# Shaping a minibinder against a Vibrio DUF3800 protein

The target was a DUF3800 domain-containing protein from Vibrio, possibly just one domain of it: MFLPIFSHACVIDRPNYRERYSEVYEDKWQLCRSAYQILVERALKFVRSMEGTKLIVHVEKTGRKEDKKIQDYHNVLRAQGMEFNASRSAIYSPVEGEEVARFVTKNVIFQSKESRLMQLADVVLYPVIKGGYDKEYPPYKLLAKNNLIIDAHVKDVRKMGVKYYCFAKP

The starting design was a minibinder of 76 residues: MSKIEEALKGLTKEDILEVVKDADPDDDVALIAKGYFSDDYYVMSAWIIPLKELIIVNPDGTQEVDEEAYNKYIKN

Backbone model:
Amino acid sequence: MFLPIFSHACVIDRPNYRERYSEVYEDKWQLCRSAYQILVERALKFVRSMEGTKLIVHVEKTGRKEDKKIQDYHNVLRAQGMEFNASRSAIYSPVEGEEVARFVTKNVIFQSKESRLMQLADVVLYPVIKGGYDKEYPPYKLLAKNNLIIDAHVKDVRKMGVKYYCFAKP
Amino acid sequence: MSKIEEALKGLTKEDILEVVKDADPDDDVALIAKGYFSDDYYVMSAWIIPLKELIIVNPDGTQEVDEEAYNKYIKN
């Protein structure tokens, strides 16, 4: 059964991330950049899998400085792709920047916190996080069982599904 | 799950149209995302909306939510 709306995410374990990248870690915004770019690239892969050609990205508005960071991460992804992290995953099939630029629209649309769809993203947030730490967590299992997670809609969950980044101990 | 079901059932056609109103008729998928920092994790959480499955583009260029899809998957 195809659903017209489903959850996607990138979750990063912060202690493991800081330990893995201890020599180059500077601030929390490195996690945001990684999560954003992984999330968007995997959404692009989903667009390709349904033979589509265009992905439009909306992000919750948080503040001028924070929104500019998101737009900057978006711009880098469109220009360069994910090349800097591709070598650490043998199964990772990175999308080239030129292809990202063709599929993903130039500007991020920053949406109000009052948007019901933004509020809905908040509601599934914790169940999806918890599912990375405990796959038996009942709200997560219900999302998965009802095909409300992108994992049910892609051929290769490891490349295209929800990403739990740095969940393995270094 | 009841909170997720309540949120989905409360989603109106107007709520969907508000988010996708800036979409081009050529757009295939909308990604609707937000980020959250905790002490233990960072998450970018999102909804993916395959627009062709939920949005109808009328001959005059206006957009509306496909009533059959909305009732089947959202209001049910």

The site combined the target's strands around Phe6 to Ile12 and Lys54 to Glu60 with neighboring helices and the N-terminal tail. The binder's first strand paired with the Lys54 stretch and its second with the Phe6 stretch, while its helices lay against the tail and the region from Arg116 onward.

All structures here were computed, and every statement about binding is a prediction drawn from a modelled interface, not a measurement. Each design made one swap in the baseline, the best design up to that point.

## The turn between the binder's strands

F37L, at the end of the first strand, left predicted binding about the same. The binder's Phe37 had rested against the target's Lys28 and Trp29, whereas leucine touched Lys28 and Arg14. The smaller side chain seemed to trade one partner for another, and the starting design remained the baseline.

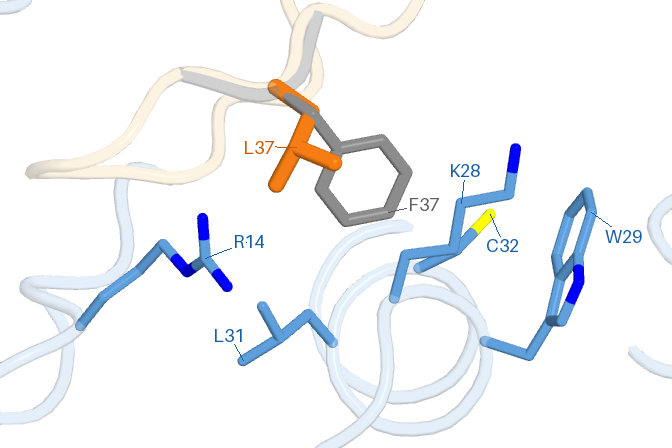
F37L near Arg14, Lys28 and Trp29, with the old side chain in gray, the new one in orange and target residues in blue. In every panel, a dashed line is a polar contact in that particular model; the text counts only contacts that most of the models share.

Y41D, at the start of the second strand, also made little difference to predicted affinity. Like tyrosine, aspartate touched the target's Ile129, and it added a hydrogen bond to Tyr133. However, it placed a negative charge near the target's Asp13, which may have cancelled the benefit. The binder kept Tyr41.

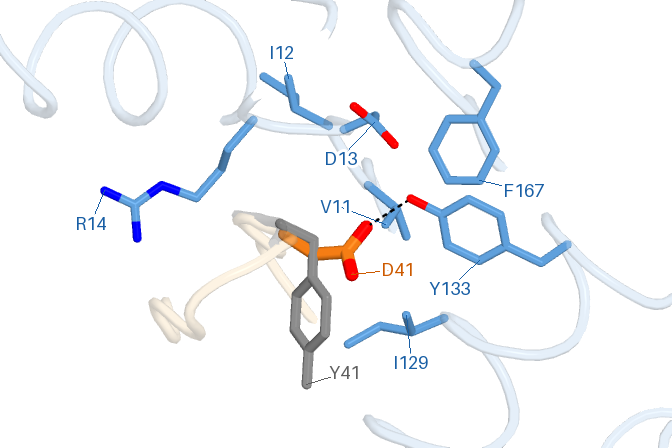
Y41D with the target's Asp13, Ile129 and Tyr133.

## The first helix and the target's tail

With L8Y, predicted binding was stronger. The binder's Leu8 had touched the target's Leu120. Tyrosine instead reached Phe2 and Leu148 and formed a hydrogen bond with the backbone of Ile5. Elsewhere on the helix, the binder's Ile4 gained the target's Pro139 and Leu142, and Glu5 met Phe2. The gain may therefore have come from how the whole helix settled against this hydrophobic surface. This design became the baseline.

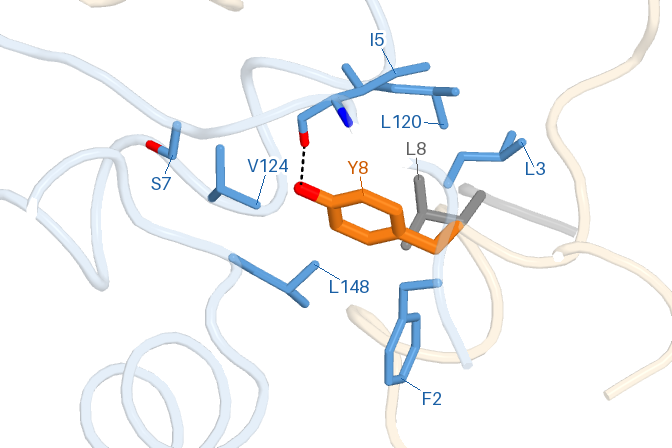
L8Y among the target's Phe2, Ile5, Leu120 and Leu148.

## Along the second strand

M44F produced no clear change in the modelled interaction. Both residues paired through their backbone with the target's Cys10 and touched Ala35 and Tyr36. The ring gave up methionine's contact with Leu39 and picked up Cys32 and Ile70, suggesting that this spot had room for either hydrophobic shape. Met44 stayed.

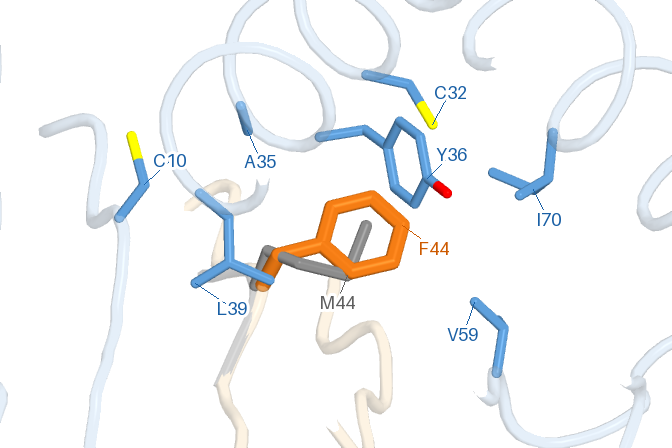
M44F beside the target's Cys10, Cys32, Ala35, Tyr36, Leu39 and Ile70.

Predicted affinity rose with W47Q. The binder's Trp47 had been wedged among the target's Ile5, Phe6, Ser7, Leu117, Leu120, Ala121 and Val124, with a hydrogen bond to the Leu117 backbone. Glutamine retained only Ile5, Leu120 and Ala121, so its own contacts did not explain the result.

On the first helix, though, the binder's Tyr8 now reached the target's Leu120, Glu5 reached Leu142, and the Gly10 backbone bonded to Arg116. One possible reading is that removing the bulky indole let the helix sit more comfortably. The baseline now carried L8Y+W47Q.

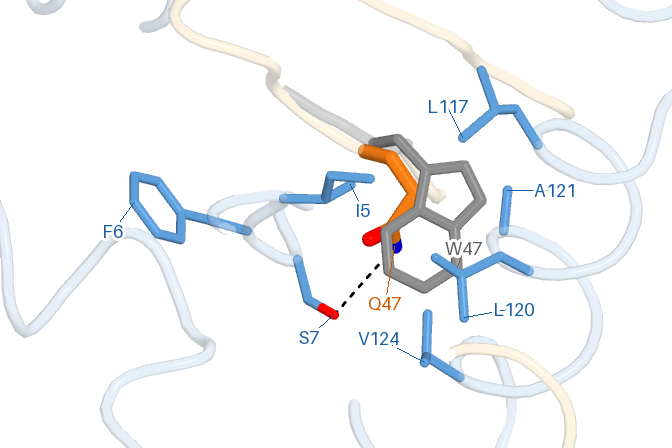
W47Q with the target's Ile5, Ser7, Leu117, Leu120, Ala121 and Val124.

## The first strand and the loop before it

I32Y was computed to be roughly neutral. The binder's Ile32 lay against the target's His58, Leu117 and Met118, and tyrosine kept those neighbors while extending to Gln111. The larger ring fitted, but its extra reach brought no evident reward, and it was not adopted.

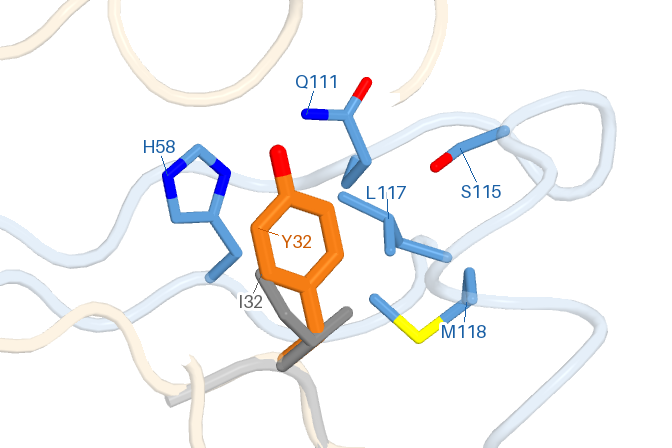
I32Y next to the target's His58, Gln111, Leu117 and Met118.

Shortening the same side chain with I32V likewise left predicted affinity level. Valine still touched the target's Leu117 and Met118 but no longer reached His58. Both valine and isoleucine are beta-branched and suit a strand, and the missing contact appeared dispensable. The baseline kept isoleucine.

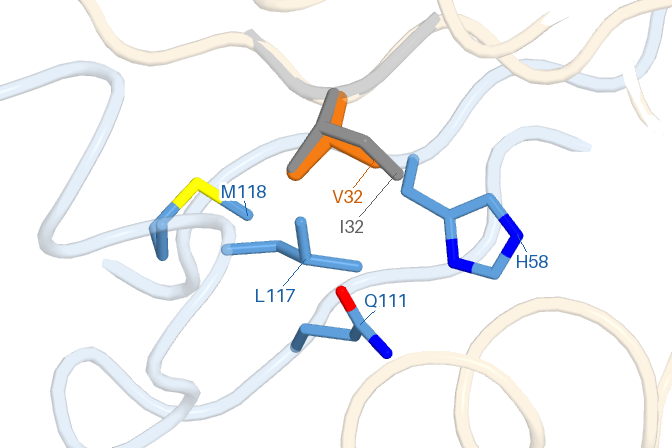
I32V with the target's His58, Leu117 and Met118.

D27T, in the loop leading into this strand, made the modelled interaction stronger. The binder's Asp27 had touched only the target's Ile56, while threonine lay against both Ile56 and Lys54. The binder's Asp24 also formed a salt bridge with Lys54, and its Val19 backbone bonded to His58.

Threonine's methyl group plausibly suited isoleucine and the hydrocarbon stem of lysine better than a carboxylate did. Removing a charge from this acidic loop may also have helped Asp24 find its partner. The baseline became L8Y+W47Q+D27T.

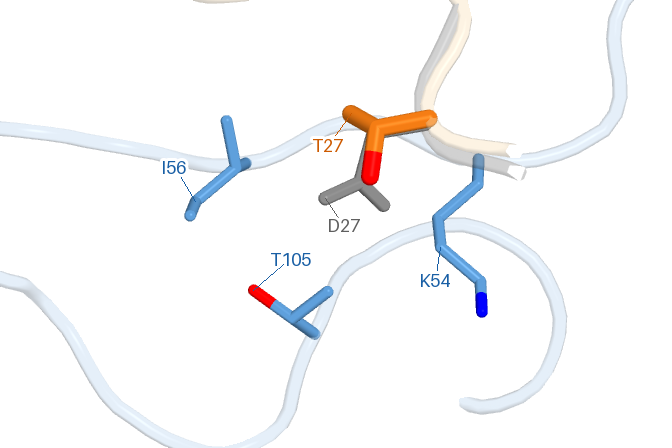
D27T beside the target's Lys54 and Ile56.

## Polar positions in the turn and first helix

D40S was expected neither to help nor to hurt. In the turn between the strands, the binder's Asp40 bonded to the target's Arg14 backbone to backbone, and serine did the same. A main-chain bond needs no particular side chain, which probably explains the tolerance. Asp40 was retained.

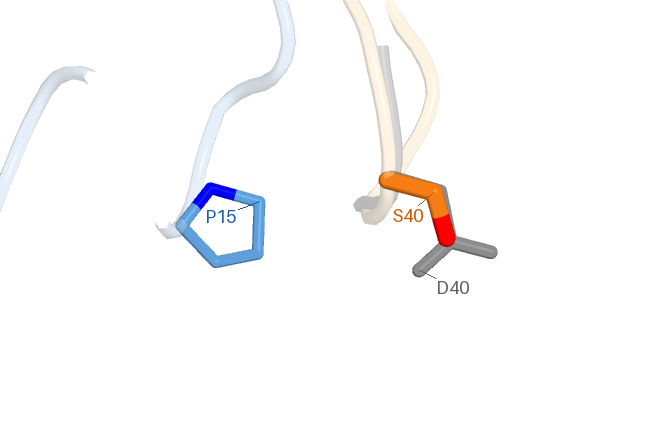
D40S near the target's Pro15.

Predicted binding held steady with E5D. On the first helix, the binder's Glu5 touched the target's Phe2 and Leu142, and the shorter aspartate reached only Phe2. The Leu142 contact seemed to contribute little, and the baseline was unchanged.

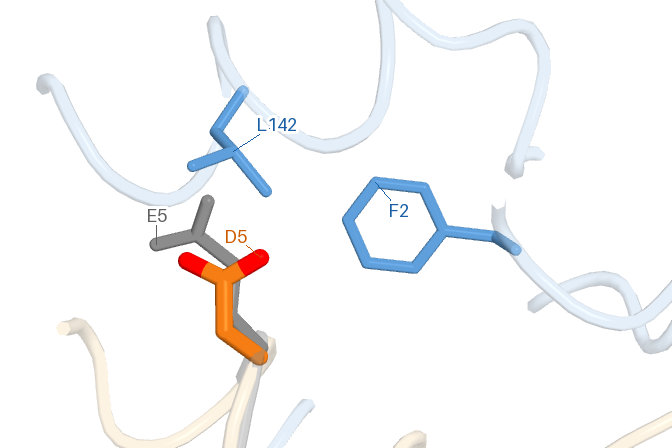
E5D with the target's Phe2 and Leu142.

## Side chains on the paired strands

I32T barely moved predicted affinity. Threonine stayed against the target's His58 but lost isoleucine's contacts with Leu117 and Met118. With tyrosine, valine and now a small polar residue all tolerated, binder position 32 appeared to add little through its side chain. Isoleucine again stayed.

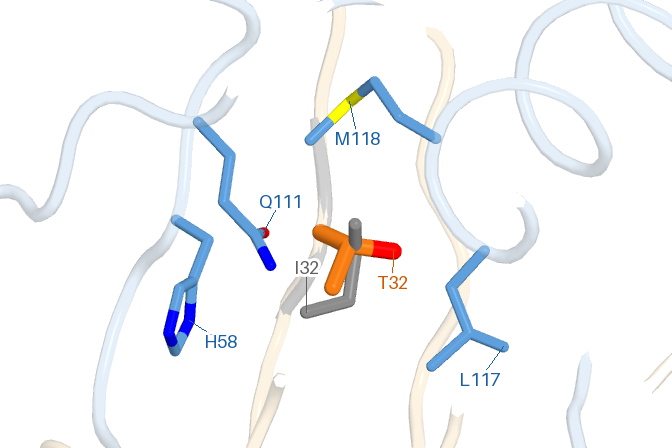
I32T near the target's His58, Leu117 and Met118.

For Y42F, the modelled interaction was much as before. On the second strand, phenylalanine reproduced tyrosine's backbone pairing with the target's Ile12 and its contacts with Leu31, Cys32 and Ala35. The ring apparently did the work without needing a hydroxyl. The swap was not carried forward.

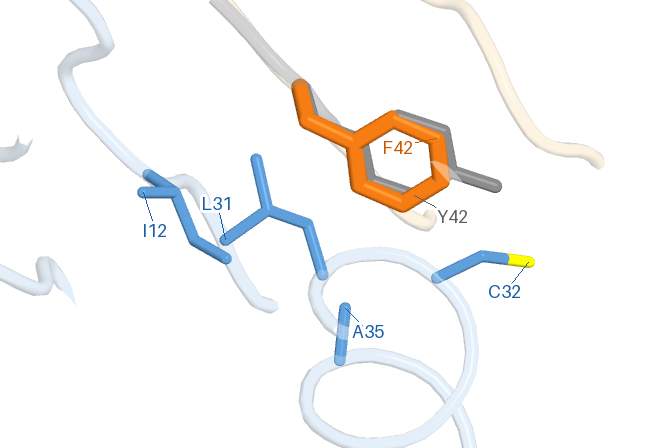
Y42F against the target's Ile12, Leu31, Cys32 and Ala35.

## Near the target's arginines

D15E, in the binder's second helix, left predicted binding essentially unchanged. Aspartate already touched the target's Arg116, and the longer glutamate added a salt bridge to it. Charge pairs near water often yield little, because both partners give up some hydration to form them, and that may have applied here. Asp15 remained.

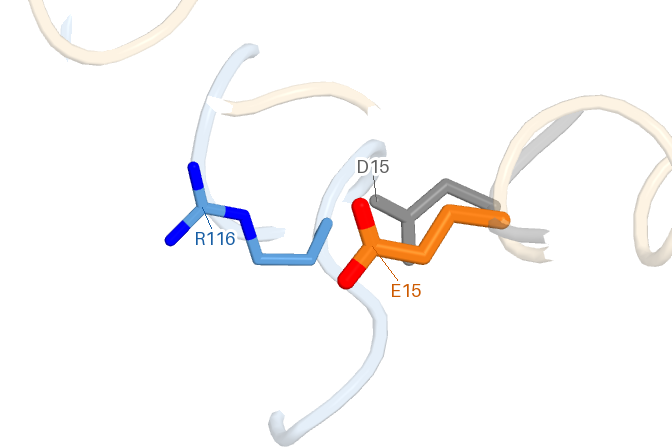
D15E beside the target's Arg116.

F37E, too, was computed to be neutral overall. In this baseline the binder's Phe37 touched the target's Lys28. Glutamate preserved that contact and formed salt bridges with both Lys28 and Arg14. Since aromatic, aliphatic and acidic residues all fared alike, this position seemed undemanding, and phenylalanine was kept.

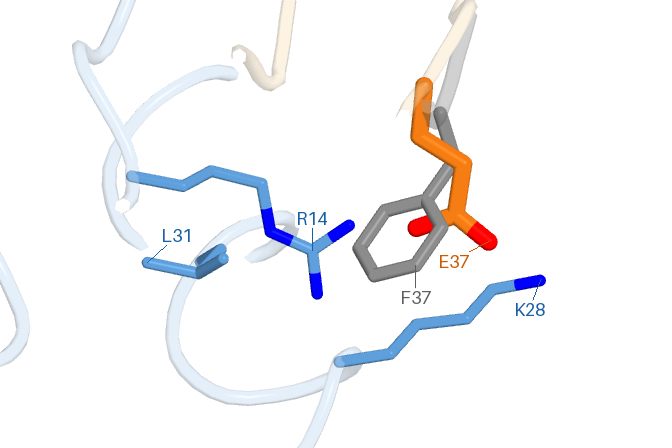
F37E with the target's Arg14 and Lys28.

## Back at the first helix

Y8L, which restored the original residue, left predicted affinity about where it was. Leucine lost tyrosine's hydrogen bond to the target's Ile5 backbone but touched the same Phe2, Leu120 and Leu148. The binder's Lys9 also gained contact with Phe2 and a hydrogen bond to the target's Met1 backbone.

Tyrosine's earlier advantage thus seemed to depend on its setting. With Gln47 and Thr27 present, leucine reached a patch it had mostly missed in the starting design. The baseline kept Tyr8.

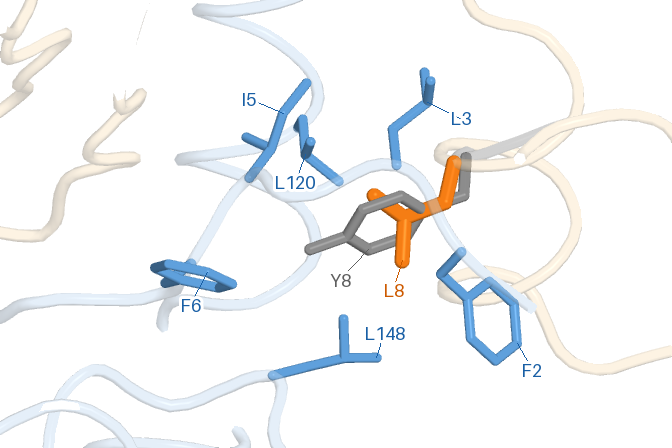
Y8L among the target's Phe2, Ile5, Leu120 and Leu148.

## What this target wants

The best design overall carried L8Y+W47Q+D27T: MSKIEEAYKGLTKEDILEVVKDADPDTDVALIAKGYFSDDYYVMSAQIIPLKELIIVNPDGTQEVDEEAYNKYIKN

Its predicted binding was far stronger than that of the starting design, and its interface was modelled with confidence.

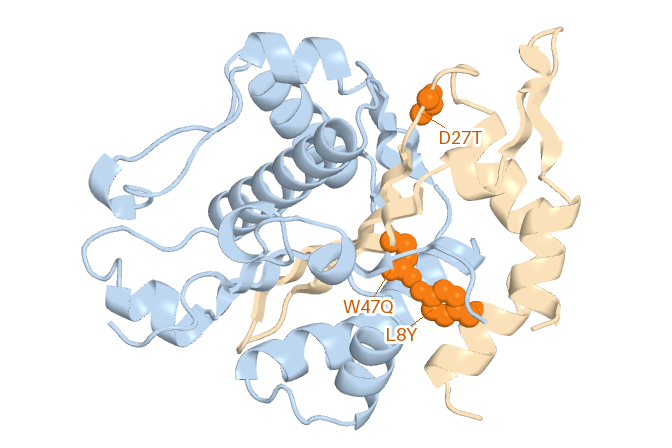
The final complex, with the target in pale blue, the binder in pale orange and side chains that differ from the start as orange spheres.

The predictions favored a binder built on two strands paired with the target's backbone. On these strands, the binder's Val29, Leu31, Tyr42, Met44 and Ile48 set hydrophobic side chains against the target's helical stretch from Leu31 to Val47, and Lys34 formed salt bridges with the target's Glu60 and Asp122. Of these positions, only 42 and 44 were varied, and both accepted phenylalanine.

The predicted gains came from positions around that core. Binder position 8 favored a hydrophobic residue able to reach the target's Phe2 and Leu148, with either tyrosine or leucine serving in the final setting. Position 47 favored glutamine over bulky tryptophan. Position 27 favored neutral threonine against the target's Lys54 and Ile56, with the binder's Asp24 and Asp26 supplying the salt bridges to Lys54.

The predictions argued against tryptophan at 47, aspartate at 27, and assuming that more contacts make a better design. New salt bridges at binder positions 15 and 37 brought no clear computed gain, and positions 5, 32, 40 and 41 were indifferent to the swaps tried.